# A Minibinder for Bacterial Gluconokinase, Change by Change

The target is gluconokinase from Bacteria.

Target sequence: MTTTTPLLKRNLIVMGVSGSGKTTIGEALAAHFGTTFLEGDKLHPAANVAKMSAGIPLDDADRKPWLEAIAARLAESDDGPAGIVAACSSLKRSYRTILTSATRRRTTFVFLDGSLALLRERMNTRKGHFMPASLLDSQLATLERPGADEDVLIIDLDGDIDAELAATIAKIERDA
Starting binder: PSLAEYKQVKRIAKAMEKILREAEENPDEEDYIFNIGDNKVSYEFFLKIYEEVKEEYEELKKEYGEEDEDDDQ

Predicted complex (target, then binder):
Amino acid sequence: MTTTTPLLKRNLIVMGVSGSGKTTIGEALAAHFGTTFLEGDKLHPAANVAKMSAGIPLDDADRKPWLEAIAARLAESDDGPAGIVAACSSLKRSYRTILTSATRRRTTFVFLDGSLALLRERMNTRKGHFMPASLLDSQLATLERPGADEDVLIIDLDGDIDAELAATIAKIERDA
Amino acid sequence: PSLAEYKQVKRIAKAMEKILREAEENPDEEDYIFNIGDNKVSYEFFLKIYEEVKEEYEELKKEYGEEDEDDDQ
């Protein structure tokens, strides 16, 4: 009997603000499609890690080499049978352009779209370190929501997440 | 480079030194966790990054660290 698990022919980038669940959703997508999950935050250059550890915000010049490193990893999948799943905040259109600039594969963004109230509640229920409300507000203010001309699927975090994820997977499989 | 860049690197180095001192003050701690965005990094990785920052700080200090000597004349 042949497997019915579909081969992922595109790359997926799970996007959204910090704390939206990019890693959890990205791991679930990668597991479903039997492919690699790339945690984009692991690809920050040393200078960015140092800045973030000191609580200093990154600017676009800081982000560019980081985004290019992720783009290069996506392009490495071009020679293999399947695309990969990555997590990256991807808040600006210019960042999304950089991310897709190297690979020949189609790349679809999976946007984790949640209300401010939900996102704050999710962050406040975590024990230990607390992300300041000003950081979340800053990220939401930075967010340039994907336009109609962009290749995006939306997961409504305020809805039934399991149903939203299943619908997203079905859309990807129909349009493989 | 610029004096502003030097001051930022100095600020970063000092912040990282404080974090490392806090880790040293907890010697029985098996894993002092450094959260960088959504990523957790080990002490060894953090220390490696600090060493790179320290080198940059010391290089810029040669060019701009004379602000005490910027006391004119």
């Amino acid at each position: 009997m042949t497997t019915t698990t579909p081969l992922l022919k595109r790359n997926l980038i799970v996007m959204g603000v910090s704390g939206s669940g990019k890693t959890t959703i990205g791991e679930a997508l990668a597991a479903h499609f039997g492919t690699t999950f790339l945690e984009g935050d692991k690809l920050h250059p040393a200078a960015n890690v140092a800045k973030m550890s000191a609580g200093i915000p990154l600017d676009d010049a800081d982000r560019k080499p980081w985004l290019e490193a992720i783009a290069a990893r996506l392009a490495e999948s071009d020679d293999g049978p399947a695309g990969i799943v990555a997590a990256c905040s991807s808040l600006k259109r210019s960042y999304r352009t950089i991310l897709t600039s190297a690979t020949r594969r189609r790349t679809t963004f999976v946007f984790l779209d949640g209300s401010l109230a939900l996102l704050r509640e999710r962050m406040n229920t975590r024990k230990g370190h607390f992300m300041p409300a000003s950081l979340l507000d800053s990220q939401l203010a930075t967010l340039e929501r994907p336009g109609a001309d962009e290749d995006v699927l939306i997961i409504d975090l305020d809805g039934d997440i399991d149903a939203e994820l299943a619908a997203t997977i079905a859309k990807i499989e129909r349009d493989a | 480079p610029s004096l502003a860049e030097y001051k930022q690197v100095k600020r970063i180095a000092k912040a990282m030194e404080k974090i490392l001192r806090e880790a040293e003050e907890n010697p029985d701690e098996e894993d002092y966790i450094f959260n960088i965005g959504d990523n957790k990094v080990s002490y060894e990785f953090f220390l490696k990054i600090y060493e790179e920052v320290k080198e940059e700080y010391e290089e810029l200090k040669k060019e701009y660290g004379e602000e005490d000597e910027d006391d004119d004349q």

Every structure and every outcome described here is a computed prediction; no binding has been measured in a laboratory.

1. The first variant makes three changes to the binder: I33T and K40L, in the first and second strands, and D38E, in the loop between them. I33 and K40 have no steady contact with the target. D38 is busier: it hydrogen-bonds to the target's S18, forms a salt bridge with K22, and makes a backbone hydrogen bond to D41, whose like charge lies close by. Predicted binding is much weaker, and the starting design stands. The model finds no reliable placement for this variant, so there are no new contacts to read, and the three changes cannot be told apart.

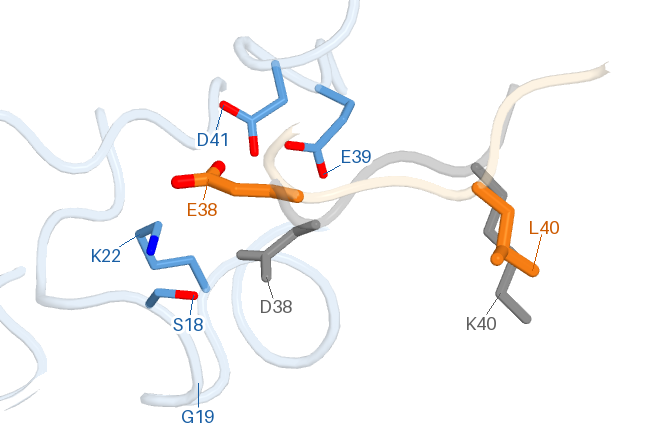
The D38E and K40L changes, old side chains gray and new ones orange, laid onto the earlier design's pose near target residues S18, K22 and D41 in blue. Only one of the repeated predictions is pictured each time, with dashes for its possible hydrogen bonds; the description keeps to bonds found in a majority of the models.

2. The next variant combines N26Y, in the loop after the binder's first helix, with N35D in the first strand. N26 touches nothing on the target, and N35 only grazes H129. The pair is predicted to impair binding, so neither change is kept. Again no dependable pose emerges, and the contacts cannot say which change matters.

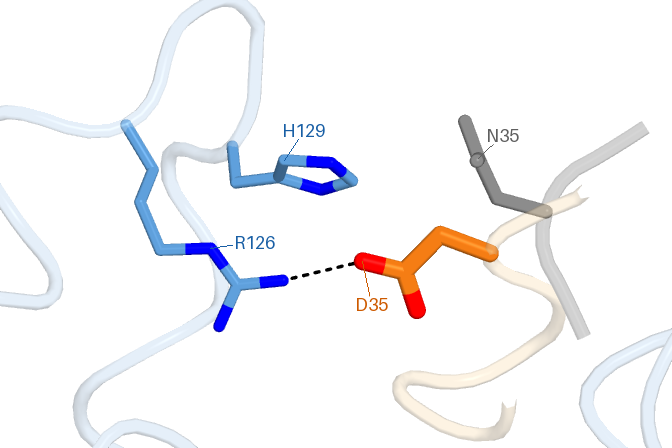
The N35D change, with target residues R126 and H129.

3. Here K40L is made alone, swapping a positively charged side chain in the second strand for a greasy one. In the best design so far, K40 still has no steady target contact. The change is strongly disfavored by the calculation and is dropped. With no trustworthy pose, the contacts leave the result unexplained, but this one change is evidently enough to cause a large predicted loss.

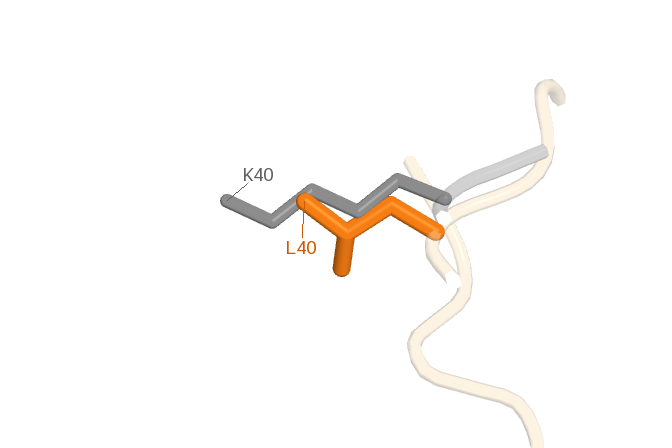
The K40L change, laid onto the earlier design's pose, with no target residue close enough to be drawn.

4. This variant brings together N35D, D38E and F45R. N35 grazes H129, D38 has the polar contacts described in the first trial, and F45, in the second helix, lightly brushes V49. Predicted binding is stronger, and all three changes are carried forward. The binder shifts on the target. D35 now forms a salt bridge with R126; E38 forms one with R63, hydrogen-bonds to S89, and makes a backbone hydrogen bond to H44; the R45 side chain hydrogen-bonds to the backbone of H44. Q8 gains contact with I56, while I36 loses V49. A likely reason is that acidic side chains now face two of the target's arginines, though the three changes are not separated.

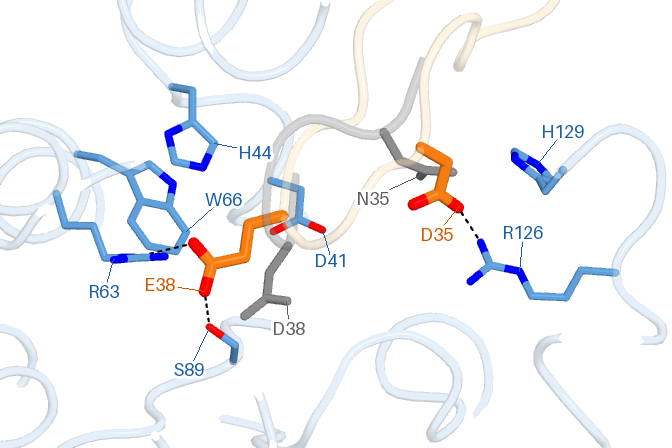
The N35D and D38E changes, with the old binder laid onto the new pose, near target residues R63, R126, H44 and S89.

5. N26Y returns, now with N39A in the second strand. N26 is still free of the target, while N39 rests against V49 and M52. The variant scores above the best design so far in the calculation, and both changes are kept. Y26 touches nothing; A39 sits against D41 and M52. Nearby, K40 gains a backbone hydrogen bond to D41 and V41 meets V49, although I12, M16 and F46 each give up a contact. Small, nonpolar alanine may suit this spot beside M52, but its share of the gain is not isolated from that of Y26.

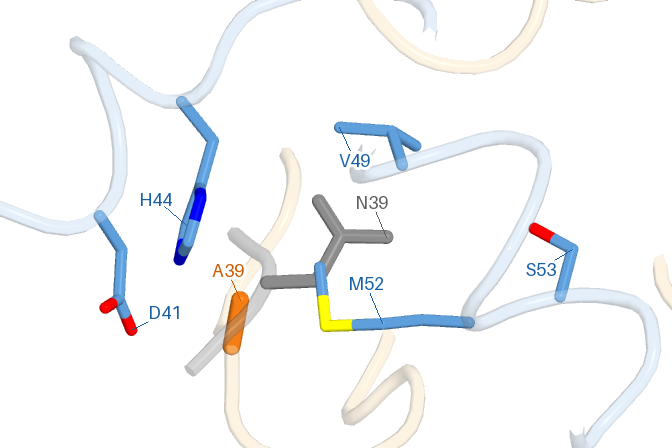
The N39A change, with target residues D41, H44, V49 and M52.

6. Two changes are made at the interface: E38F in the loop and I49K in the second helix. E38 lies against M52 and pairs with R63, while I49 nestles against A46 and V49. The predicted effect is strongly negative, and the best design so far is unchanged. No reliable pose is found. Probably the variant suffers from losing the negative charge opposite R63, from placing a charge against nonpolar A46 and V49, or from both.

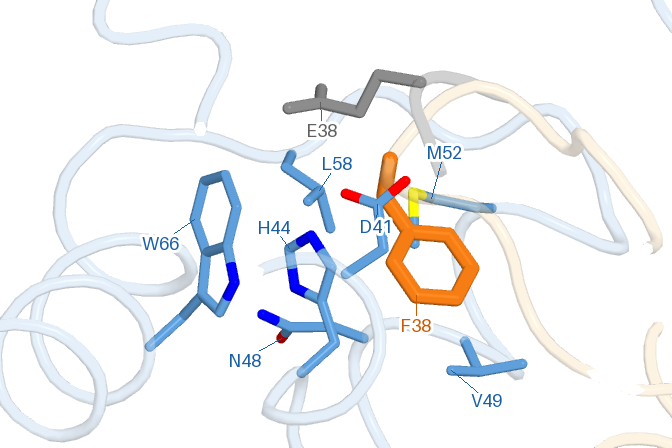
The E38F change, laid onto the earlier design's pose, near target residues H44, M52 and L58.

7. G37L and A39Y put larger side chains on either side of E38. G37 lightly touches M52, M131 and L135; A39 sits against D41 and M52. This variant scores below the best design so far in the calculation and is not adopted. L37 does settle on M52, and Y39 keeps D41, but the pose shifts and E38 loses both M52 and its salt bridge with R63. The added bulk may be what disturbs E38.

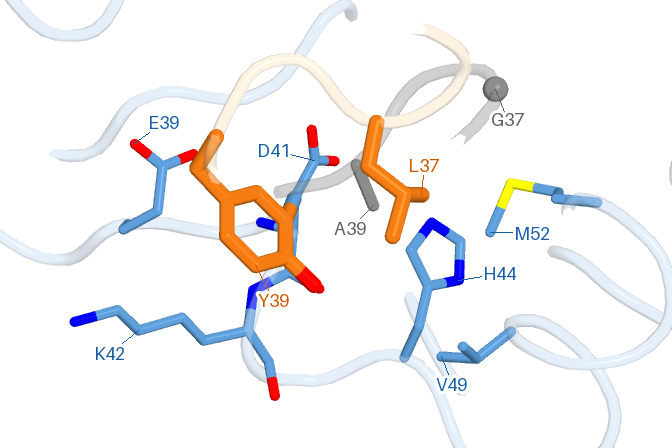
The G37L and A39Y changes, with the old binder laid onto the new pose, near target residues D41, H44, V49 and M52.

8. I33T is now tried by itself. I33, in the first strand, has no steady contact with the target. The change is favored by the calculation and joins the best design so far. T33 touches nothing either. Around it, E38 and A39 gain contact with H44, and K40 with E39; A39 leaves D41, and K40's hydrogen bond to D41 becomes one between the two backbones. Since residue 33 itself stays clear of the target, its contacts do not explain the gain.

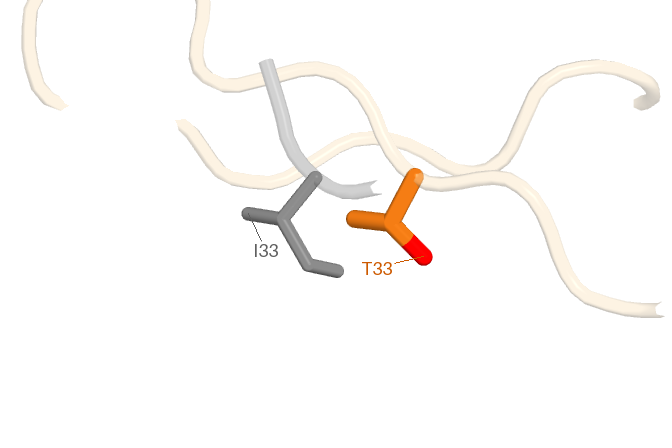
The I33T change, with no target residue close enough to be drawn.

9. K40L is tested again, this time with K48E in the second helix. K40 now lies against E39 and D41, shares a backbone-to-backbone hydrogen bond with D41, and has the like charge of R126 nearby. K48 touches nothing. Predicted binding is weaker, and neither change is kept. L40 retains the contacts with E39 and D41 and the backbone bond, E48 remains free, and F46 loses V49. Leucine cannot offer the positive charge that suits acidic E39 and D41, a plausible reason for the loss.

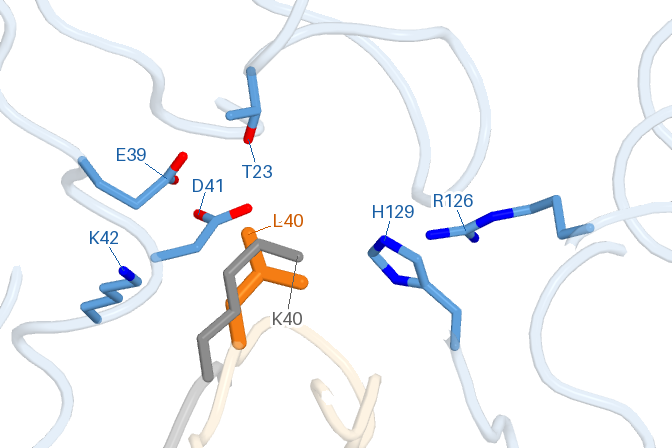
The K40L change, with target residues E39, D41 and R126.

10. Three changes fall away from the target: V9T and E25K in the first helix, and E29K in the loop after it. None of the old residues has a steady target contact. Together they are predicted to impair binding severely, and all are discarded. The model gives no dependable pose, and the contacts offer no explanation.

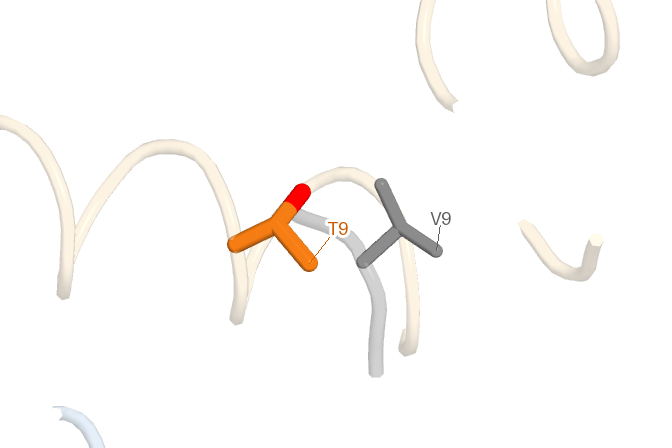
The V9T change, laid onto the earlier design's pose, with no target residue close enough to be drawn.

11. E38W and F46Q alter the loop and the second helix. E38 touches H44, M52 and L58 and pairs with R63; F46 sits against V49. The predicted effect is negative, and large, so the best design so far remains. W38 turns to L91, L135 and Q139, while Q46 hydrogen-bonds to S53. New contacts are made, but uncharged tryptophan cannot replace the salt bridge with R63, and glutamine gives up the greasy contact with V49. Either loss could contribute.

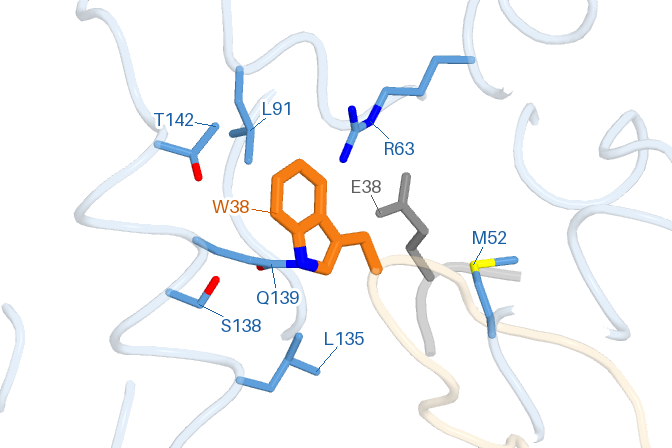
The E38W change, with target residues M52, R63, L91, L135 and Q139.

12. This variant joins R11Q and E22S, in the first helix, to E38P. R11 rests on I56, E22 on F130, and E38 has the contacts just described. The set is disfavored by the calculation and goes no further. Q11 moves to A54, S22 touches nothing, and P38 keeps only M52. D35 also loses its salt bridge with R126. Loss of charge pairing is a likely factor, since proline has no acid to offer R63, but the three changes are not separated.

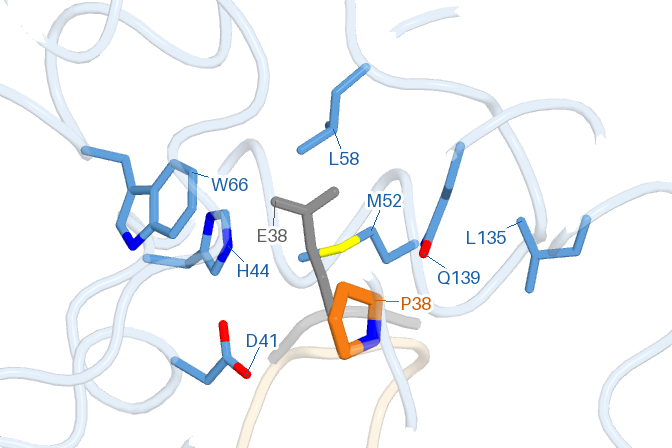
The E38P change, with target residues H44, M52 and L58.

13. K40P and R45E come next. K40 touches E39 and D41 and bonds backbone to backbone with D41; the R45 side chain hydrogen-bonds to the backbone of H44. Predicted binding is much weaker, and both changes are rejected. No reliable pose results. Proline removes lysine's positive charge near two acidic residues, which may hurt, but R45E could be equally responsible.

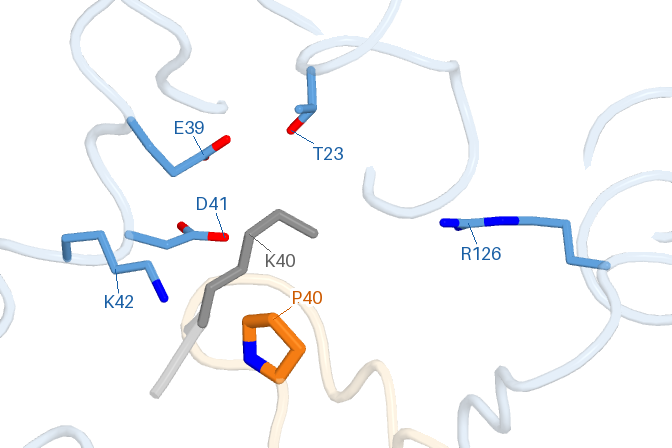
The K40P change, with target residues E39, D41 and R126.

14. I19L, F34W and A39E are made together. I19 sits against S53 and F130, F34 against F130, and A39 against H44. The variant scores far below the best design so far in the calculation, which therefore stands. L19 keeps both of its contacts, W34 loses F130, and E39 touches D41 and H44. E38 loses H44, and K40 loses E39 and its backbone bond to D41. The larger side chain at 39 may upset its neighbors, though the loss at 34 may matter as much.

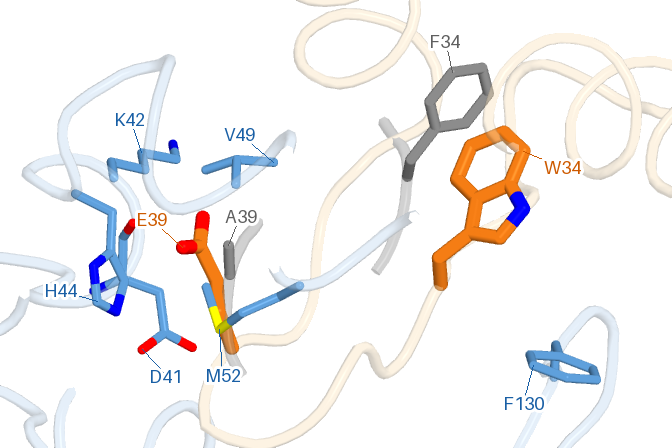
The F34W and A39E changes, with target residues D41, H44, V49 and F130.

15. A39K is a single change, replacing the small alanine that rests on H44 with a long, charged side chain. It is predicted to impair binding severely and is not retained. K39 does form a salt bridge with D41. Yet D35 loses its own with R126, and E38 loses H44 and M52. The likely lesson is one of size: the longer side chain gains a partner while its neighbors lose theirs.

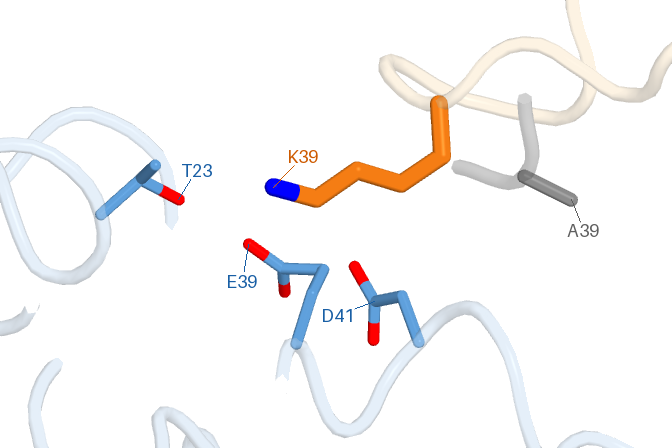
The A39K change, with the old binder laid onto the new pose, near target residues T23, E39 and D41.

16. V41I and R45Y change the second strand and second helix. V41 sits against V49, and the R45 side chain hydrogen-bonds to the backbone of H44. Predicted binding is weaker, leaving the best design so far in place. Both new residues keep those contacts. The differences lie nearby: E38 and A39 lose H44, and K40 loses E39. Why this happens is not clear from the contacts.

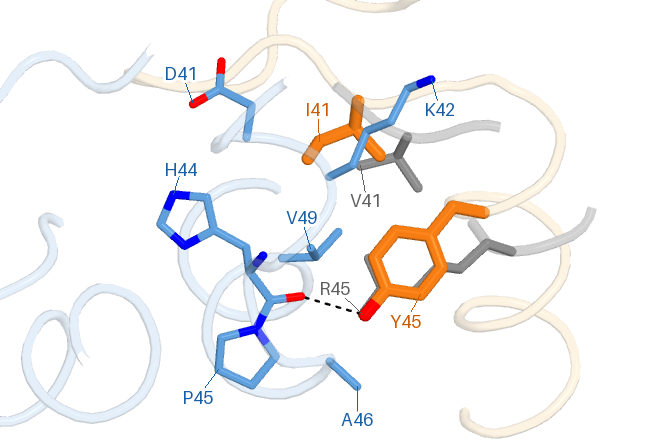
The V41I and R45Y changes, with target residues H44, A46 and V49.

17. I36A and E38A trim two side chains to alanine. I36, in the first strand, rests on M52 and S53; E38 touches H44, M52 and L58 and pairs with R63. The predicted effect is strongly negative, and neither change is accepted. A36 reaches nothing, and A38 merely skims S18 and D41. Alanine is too small to fill isoleucine's place and has no charge for R63, so both losses probably count.

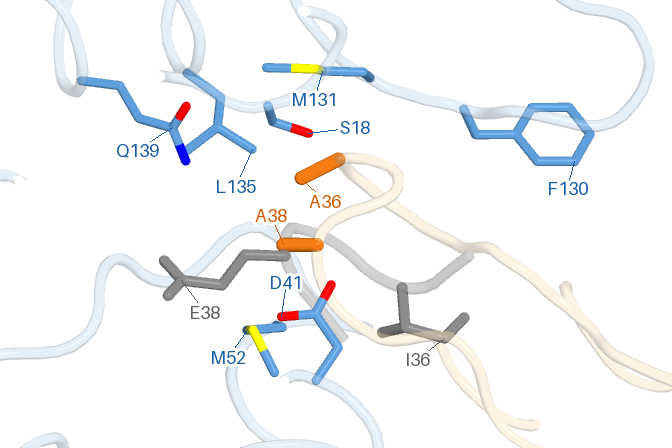
The I36A and E38A changes, with target residues S18, D41 and M52.

The best design overall is the variant from the eighth trial, which carries N26Y, I33T, N35D, D38E, N39A and F45R. Its predicted binding is far stronger than that of the starting design.

Final binder: PSLAEYKQVKRIAKAMEKILREAEEYPDEEDYTFDIGEAKVSYERFLKIYEEVKEEYEELKKEYGEEDEDDDQ

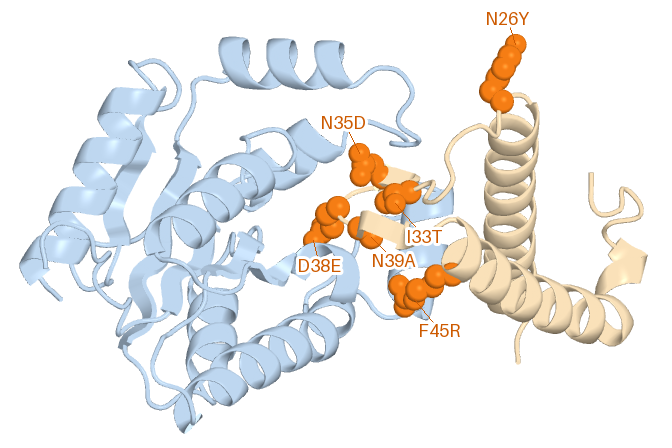
The whole final complex, target pale blue and binder pale orange, with the side chains that differ from the start as orange spheres.

## What this target wants from a binder

The predictions favor a greasy core edged with well-placed charge. In the final model, I12, I36, V41, F46 and I49 of the binder cover a nonpolar patch that includes the target's A46, V49, A50 and M52, while I19 and F34 reach F130. These positions call for nonpolar side chains: polar or trimmed replacements at 36, 46 and 49 all accompany large predicted losses, though always alongside another change.

Around that core, charge matters. Position 38 favors glutamate, which pairs with R63; phenylalanine, tryptophan, proline and alanine there all appear in weaker variants, each with other changes. Aspartate at 35 can pair with R126, and it helps only in company with D38E and F45R. Position 40 favors lysine, near E39 and D41, and the loss from leucine alone is the clearest evidence. Arginine at 45 suits the backbone of H44, but its own contribution is never isolated.

Position 39 wants something small. Tyrosine, glutamate and lysine all do worse there than alanine, and lysine does so by itself, even with a new salt bridge to D41. The predictions therefore advise against bulk at 39 and against judging a change by its new contact alone. Residues that never touch the target deserve care too: threonine at 33 helps by itself, while the three distant changes at 9, 25 and 29 together do serious predicted harm.